# Editing a nanobody against dihydroneopterin aldolase

The target is dihydroneopterin aldolase from Novosphingobium.

Target sequence: MESVISLRPAPVAGYEVAETVVRLSGFEVMAAVGVNHGEIGRRQPLVIYAELGLGVGAIDRLEQTVDYRDIGAAAEQLARTHIDLIESFARQLGEACLGMGSVLWARVRIDKPEAVDNGMASVSVMVRRGDLNRTPH

Starting nanobody, numbered sequentially rather than by an antibody scheme: QVQLVESGGGLVQAGGSLRLSCAASGFTGEPILMAWYRQAPGKEREWVAAIFTAVGKTKYADSVKGRFTISRDNAKNTVYLQMNSLKPEDTAVYYCYVNSNGQYWGQGTQVTVSA

This is the structural model for those sequences.
Amino acid sequence: MESVISLRPAPVAGYEVAETVVRLSGFEVMAAVGVNHGEIGRRQPLVIYAELGLGVGAIDRLEQTVDYRDIGAAAEQLARTHIDLIESFARQLGEACLGMGSVLWARVRIDKPEAVDNGMASVSVMVRRGDLNRTPH
Amino acid sequence: QVQLVESGGGLVQAGGSLRLSCAASGFTGEPILMAWYRQAPGKEREWVAAIFTAVGKTKYADSVKGRFTISRDNAKNTVYLQMNSLKPEDTAVYYCYVNSNGQYWGQGTQVTVSA
């Protein structure tokens, strides 16, 4: 198994990059979500926070990273279809993020501001590039 | 039921070319992205290339950029990987990946590049 731990360079002052995280924070989409009668057939705001863990080492080339605008585009596309639960929305977005590059894990938080009168309902789902027992259905 | 069927793998000499295909069926919506991964013996599965279906944007791992091309059939739901200037380091099982209302993996196709 190749290590994701950054190798220490020669004895020159500096630091080693152990992990890089790409974030999209506070991204709002109008999504068709929820199972309540008043939610069917309408869109509501979701506020999305996505974090993508990349591999070890310095990132100096475009192909080594993920364009955070691709995360937003995926969220917008997902928002166009009805999804019953924000847990499912978060999982599906996280799964899409795993395919956007050399992404080891993705964590997606979704805030649903209209779910309650006082405060905000929220879910967070983390997906990881898994072991071999994650077979397709 | 969603199914992914890879084809096009095989044995090829270094410097040669292969074209992998992944026929996807059973989807009810437009995929967010389609991608190829590979896994060499004793190594972790490695992302190789992706195509973002809405705009056709493509991305490639550093190790294959300039040599591999991912593309999608206009008739939809088939993704290809054109692999040129193949090297022994490209030897692996290649897996198709589709993200569309969930994530789906193919069974893999073996690519072997001899020196």
């Amino acid at each position: 198994m190749e290590s994701v731990i950054s190798l220490r360079p020669a004895p020159v002052a500096g630091y080693e990059v152990a992990e890089t995280v790409v974030r999209l924070s506070g991204f709002e989409v109008m999504a068709a979500v929820g199972v309540n009668h008043g939610e069917i057939g309408r869109r509501q705001p979701l506020v999305i926070y996505a974090e993508l863990g990349l591999g070890v080492g310095a990132i100096d080339r475009l192909e080594q990273t993920v364009d955070y605008r691709d995360i937003g585009a995926a969220a917008e596309q997902l928002a166009r279809t009805h999804i019953d639960l924000i847990e499912s929305f978060a999982r599906q977005l996280g799964e899409a993020c795993l395919g956007m590059g050399s992404v080891l894990w993705a964590r997606v938080r979704i805030d649903k501001p209209e779910a309650v009168d006082n405060g905000m309902a929220s879910v967070s789902v983390m997906v990881r590039r898994g072991d071999l027992n994650r077979t397709p259905h | 039921q969603v199914q992914l069927v890879e084809s096009g793998g095989g044995l090829v000499q270094a410097g040669g070319s292969l074209r992998l295909s992944c026929a996807a069926s059973g989807f009810t919506g437009e995929p967010i992205l389609m991608a190829w991964y590979r896994q060499a013996p004793g190594k972790e599965r490695e992302w190789v290339a992706a195509i973002f279906t809405a705009v056709g944007k493509t991305k490639y791992a550093d190790s294959v950029k300039g040599r591999f091309t991912i593309s999608r059939d206009n008739a939809k739901n088939t993704v290809y990987l054109q692999m040129n200037s193949l090297k022994p380091e490209d030897t692996a099982v290649y897996y198709c990946y589709v993200n569309s209302n969930g994530q789906y993996w193919g069974q893999g196709t073996q690519v072997t590049v001899s020196a």

All structures and binding outcomes here are computed, not measured.

## 1. N99→L

Problem: Is predicted binding diminished by N99→L in the binder's CDR3?

Solution: Yes, greatly. In the starting design, N99 rests against A96 on a target helix, but with leucine no reliable pose emerges. Leucine is bulkier and its side chain cannot hydrogen-bond, so size or polarity may matter here. The starting design remains the current lead.

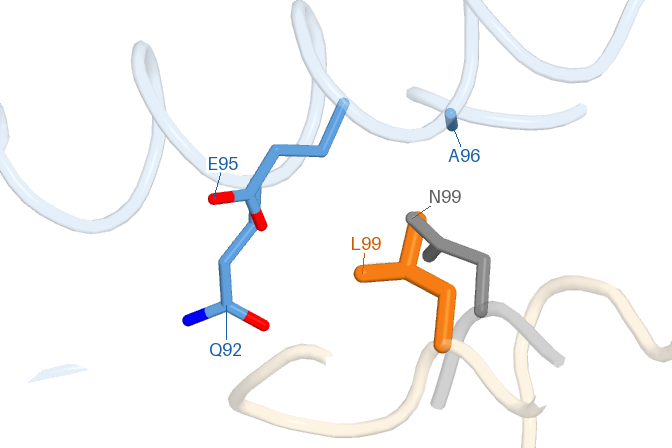
N99→L beside target Q92, E95 and A96, with the old side chain gray, the new one orange and the target's residues blue. Throughout, dashed lines are the polar contacts of just the one model drawn; the text goes by what most predictions agree on, which may be fewer bonds.

## 2. F52→V

Problem: Is predicted binding preserved, improved or reduced following F52→V in CDR2?

Solution: Roughly preserved. The binder's F52 lies against target D70 and M100, which the smaller valine only grazes. Elsewhere, binder A54 gains contact with target A73 and Q77, while binder Y37 loses its hydrogen bond to the target's L98 backbone. These changes may offset one another. The current lead keeps F52.

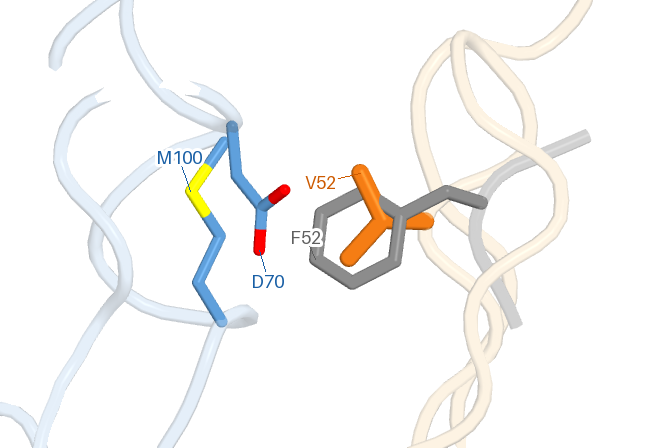
F52→V with target D70 and M100.

## 3. K59→T

Problem: Should K59→T, in the binder's framework-adjacent end of CDR2, go into affinity maturation?

Solution: No; it is predicted to undermine binding severely. The binder's K59 hydrogen-bonds to the target backbone at T65 and M100. The threonine design cannot be placed with confidence, perhaps because the short, neutral side chain lacks lysine's reach and charge. K59 stays.

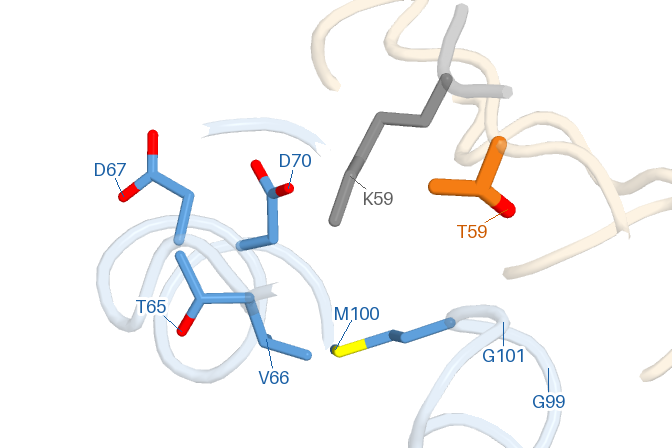
K59→T with nearby target residues, including T65, D70 and M100.

## 4. Q103→H

Problem: Is Q103→H in CDR3 a cause for worry about binding?

Solution: Yes, binding is predicted to worsen sharply. The binder's Q103 sits against target E95, and histidine leaves the complex without a dependable model. A rigid ring may fit poorly where a flexible amide can adjust. The edit is dropped.

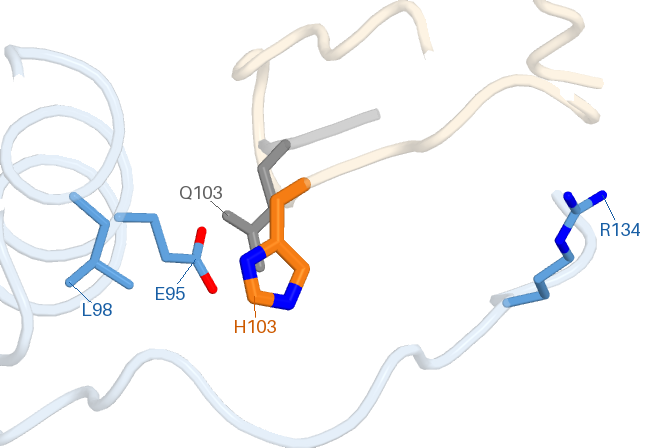
Q103→H near target E95, L98 and R134.

## 5. K57→R

Problem: With K57→R in CDR2, is the binder expected to become less sticky toward the target?

Solution: Yes, much less. The binder's K57 forms salt bridges with target D67 and D70 and also leans on D70. Arginine keeps the positive charge, yet gives no credible pose. Charge alone seems insufficient, and the broad guanidinium group may fit less well than lysine's compact tip. K57 stays.

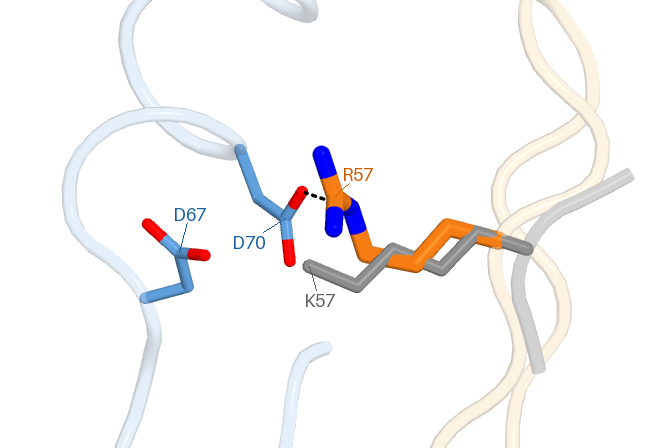
K57→R with target D67 and D70.

## 6. N99→D

Problem: Is modelled complex formation favoured or disfavoured by N99→D in CDR3?

Solution: Strongly disfavoured. Aspartate is about the size of the asparagine that touches target A96, but the design finds no convincing placement. A negative charge near target E95 may be unwelcome. Since neutral leucine also fares badly, repulsion cannot be the whole story at this position. The current lead is unchanged.

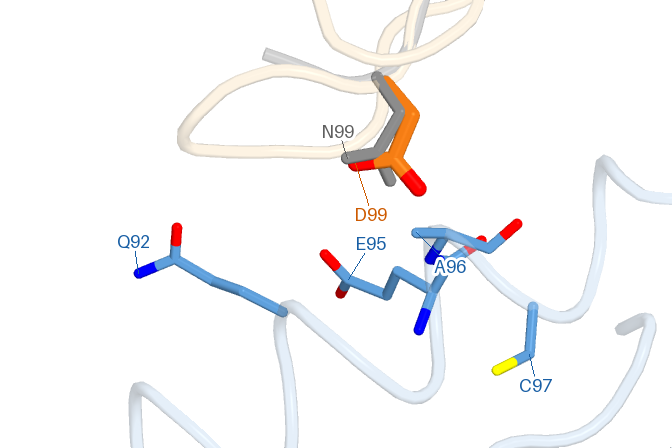
N99→D laid onto the earlier design's pose, near target Q92, E95 and A96.

## 7. K57→F

Problem: Does the K57→F design, edited in CDR2, show diminished predicted binding?

Solution: Yes, by a wide margin. Phenylalanine cannot form lysine's salt bridges to target D67 and D70, and the binder's position becomes uncertain. Together with the arginine result, this suggests that the acidic patch suits a side chain that is both positive and slender. The edit is set aside.

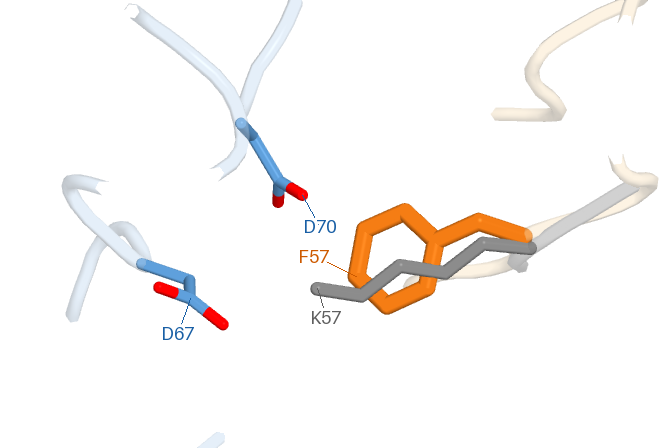
K57→F laid onto the earlier design's pose, beside target D67 and D70.

## 8. F52→N

Problem: Does F52→N in CDR2 preserve, improve or reduce predicted binding?

Solution: It reduces it greatly. A small polar amide replaces the ring lying on target D70 and M100, and no trustworthy pose results. Valine is small too but is tolerated, so polarity beside the greasy methionine is a likelier cause than lost bulk. F52 stays.

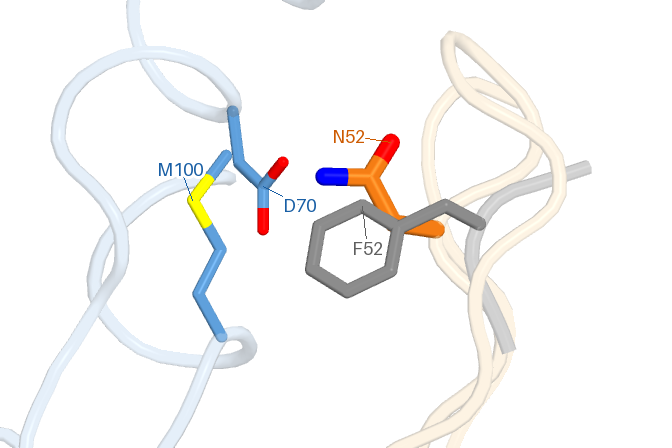
F52→N with target D70 and M100.

## 9. I32→V

Problem: Does I32→V in CDR1 belong in an affinity-maturation round?

Solution: Yes; it is predicted to boost binding. Valine is one carbon smaller than isoleucine but still nestles against target A74, Q77, L78 and A96, a largely nonpolar helical surface. Binder T53 gains a hydrogen bond to target Q77, and binder N101 now touches target Q92. The trimmed side chain may let neighbouring loops settle closer. This design becomes the current lead.

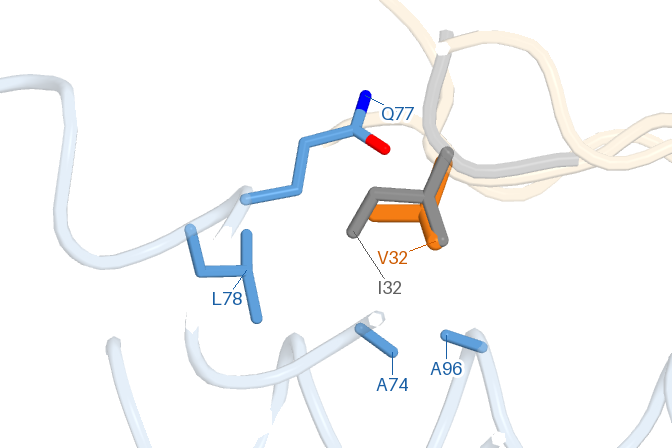
I32→V among target A74, Q77, L78 and A96.

## 10. K57→R with V32 in place

Problem: Should one worry about making K57→R in CDR2 of the new current lead?

Solution: Yes, predicted binding is far worse. The binder's K57 still pairs with target D67 and D70 in the current lead, and arginine again yields no reliable pose. The repeat supports a preference for lysine's shape as well as its charge. V32 and K57 carry forward.

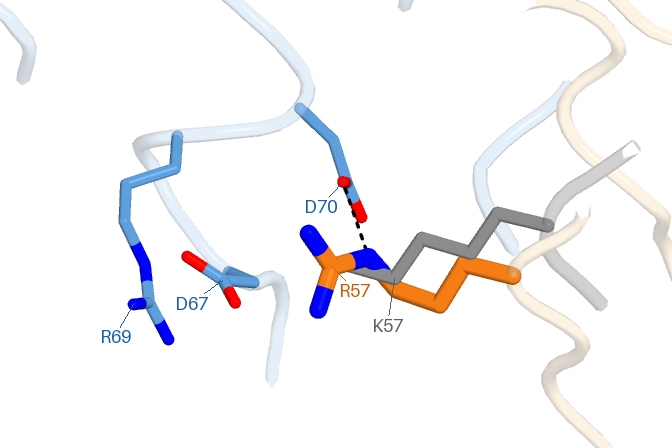
K57→R near target D67, R69 and D70.

## 11. A54→L

Problem: Does A54→L in CDR2 make the binder less sticky in the predictions?

Solution: No, it becomes stickier. The binder's A54 touches target Q77, and leucine keeps that contact while reaching R80, a turn further along the helix. Both target residues have hydrocarbon stems beneath their polar tips, which plausibly give leucine a surface to cover. Binder Y104 also gains contact with target P136. The current lead now carries V32 and L54.

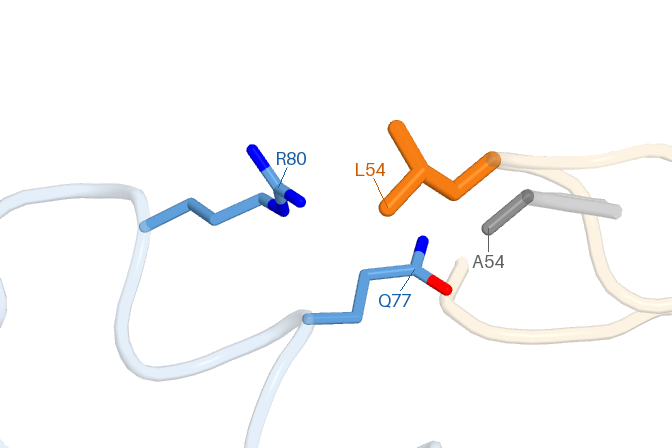
A54→L with target Q77 and R80.

## 12. G102→D

Problem: Is G102→D in CDR3 predicted to favour or disfavour complex formation?

Solution: It disfavours it heavily. The backbone of binder G102 hydrogen-bonds to target E95, whereas the aspartate design has no well-supported pose. The edit brings an acid close to another acid and restricts the backbone freedom that glycine allows. Either could be responsible. G102 stays.

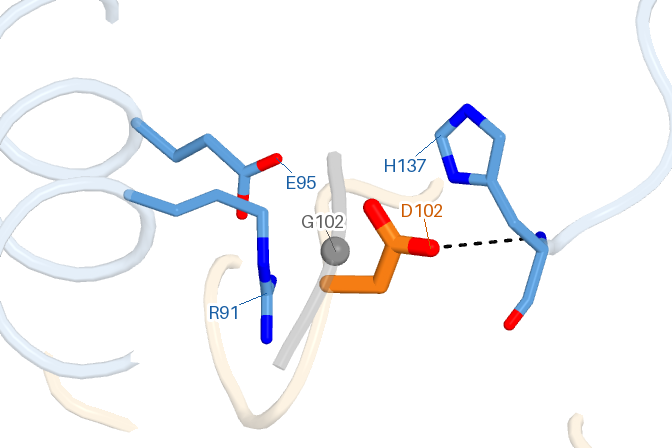
G102→D near target R91, E95 and H137.

## 13. N99→Q

Problem: Is computed binding diminished by N99→Q in CDR3?

Solution: Yes, substantially. In the current lead, binder N99 rests on target E95 and A96. Glutamine keeps those contacts and adds hydrogen bonds to E95 and the target's Q92 backbone. Elsewhere, binder V32 gains a backbone hydrogen bond to target Q77 and binder K59 meets target D70, while binder R45 loses its bond to the target's G130 backbone.

The contacts do not explain so large a drop. Taken with leucine and aspartate, the result suggests a need for a short, neutral amide. N99 stays.

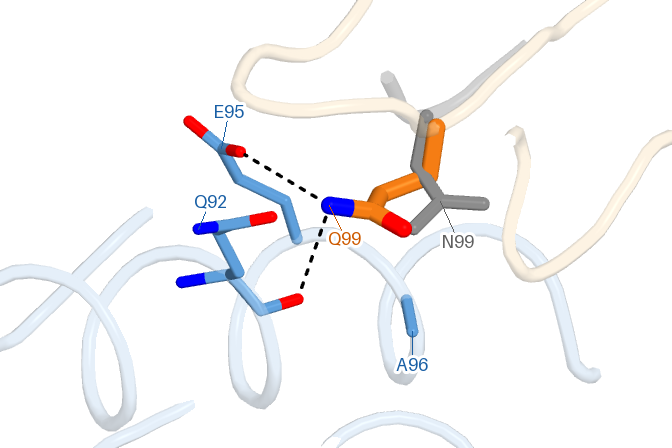
N99→Q with target Q92, E95 and A96.

## 14. F52→I

Problem: Following F52→I in CDR2, is predicted binding preserved, improved or reduced?

Solution: Greatly reduced. Isoleucine still contacts target D70 and M100, but the binder shifts. Its E44 gains a salt bridge to target R129, and its R45 and W47 pick up target N133 and G99, respectively. Meanwhile, binder V32 loses target L78 and A96, and binder Y37 loses its hydrogen bond to the target's G101 backbone.

Loosening V32 may be the main cost, though it is unclear why isoleucine causes this shift when valine is tolerated in the starting design. F52 stays.

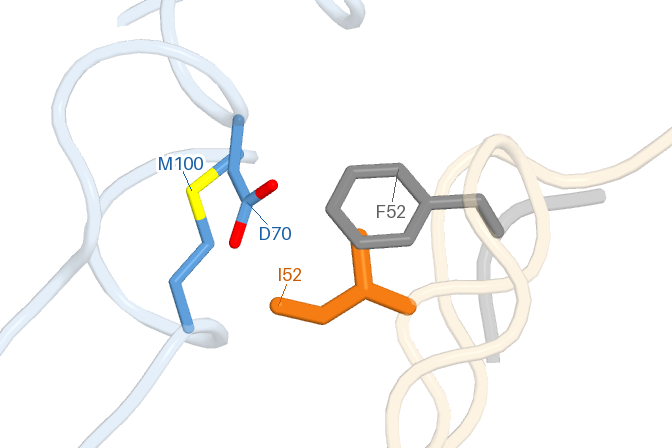
F52→I with target D70 and M100.

## 15. L33→V

Problem: Should L33→V in CDR1 go forward into affinity maturation?

Solution: It is optional; predicted binding is about the same. The binder's L33 lies on target G99 and M100, while valine touches A96 and G99. Binder Y104 also loses contact with target P136. Either nonpolar side chain seems able to cover this helix end. The current lead keeps L33.

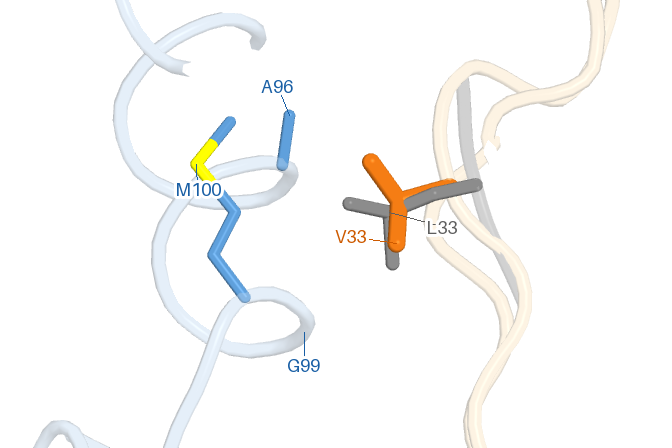
L33→V with target A96, G99 and M100.

## The best design and what the target wants

The best design combines I32→V and A54→L. Its predicted binding is far better than the starting design's, although the modelled interface is only moderately certain.

Final sequence: QVQLVESGGGLVQAGGSLRLSCAASGFTGEPVLMAWYRQAPGKEREWVAAIFTLVGKTKYADSVKGRFTISRDNAKNTVYLQMNSLKPEDTAVYYCYVNSNGQYWGQGTQVTVSA

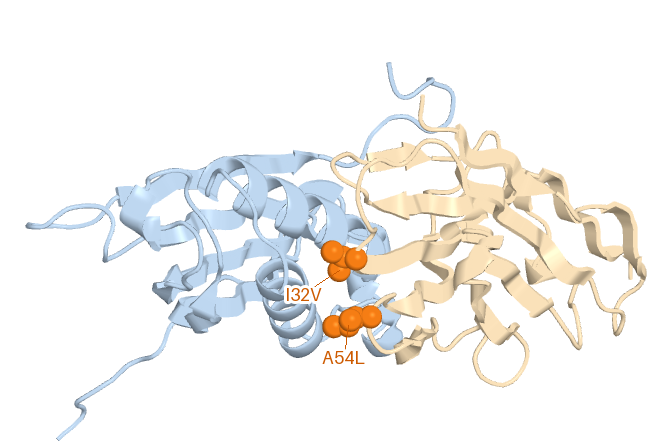
The final complex, with the target pale blue, the binder pale orange and the side chains that differ from the start shown as orange spheres.

On the target's helices, the predictions favour carefully sized nonpolar side chains: binder V32 against A74, Q77, L78 and A96, binder L54 along Q77 and R80, and leucine or valine at binder position 33 over G99. Beside target D70 and M100, binder position 52 accepts phenylalanine or, in the starting design, valine.

Near the target's acidic residues, they favour keeping binder K57 and K59, which both form salt bridges to D70 in the final model. In CDR3, they favour N99 and G102 at target E95, along with Q103, which ends up against target L98 and R129. The binder's framework residues Y37, R45, W47 and W105 extend the interface over target L98 to S102 and R129 to L132, though no edit tests them.

The predictions argue against acids at binder positions 99 and 102, leucine or glutamine at 99, histidine at 103, asparagine or isoleucine at 52, arginine or phenylalanine at 57, and threonine at 59. At this site, similar chemistry or extra hydrogen bonds do not guarantee better predicted binding.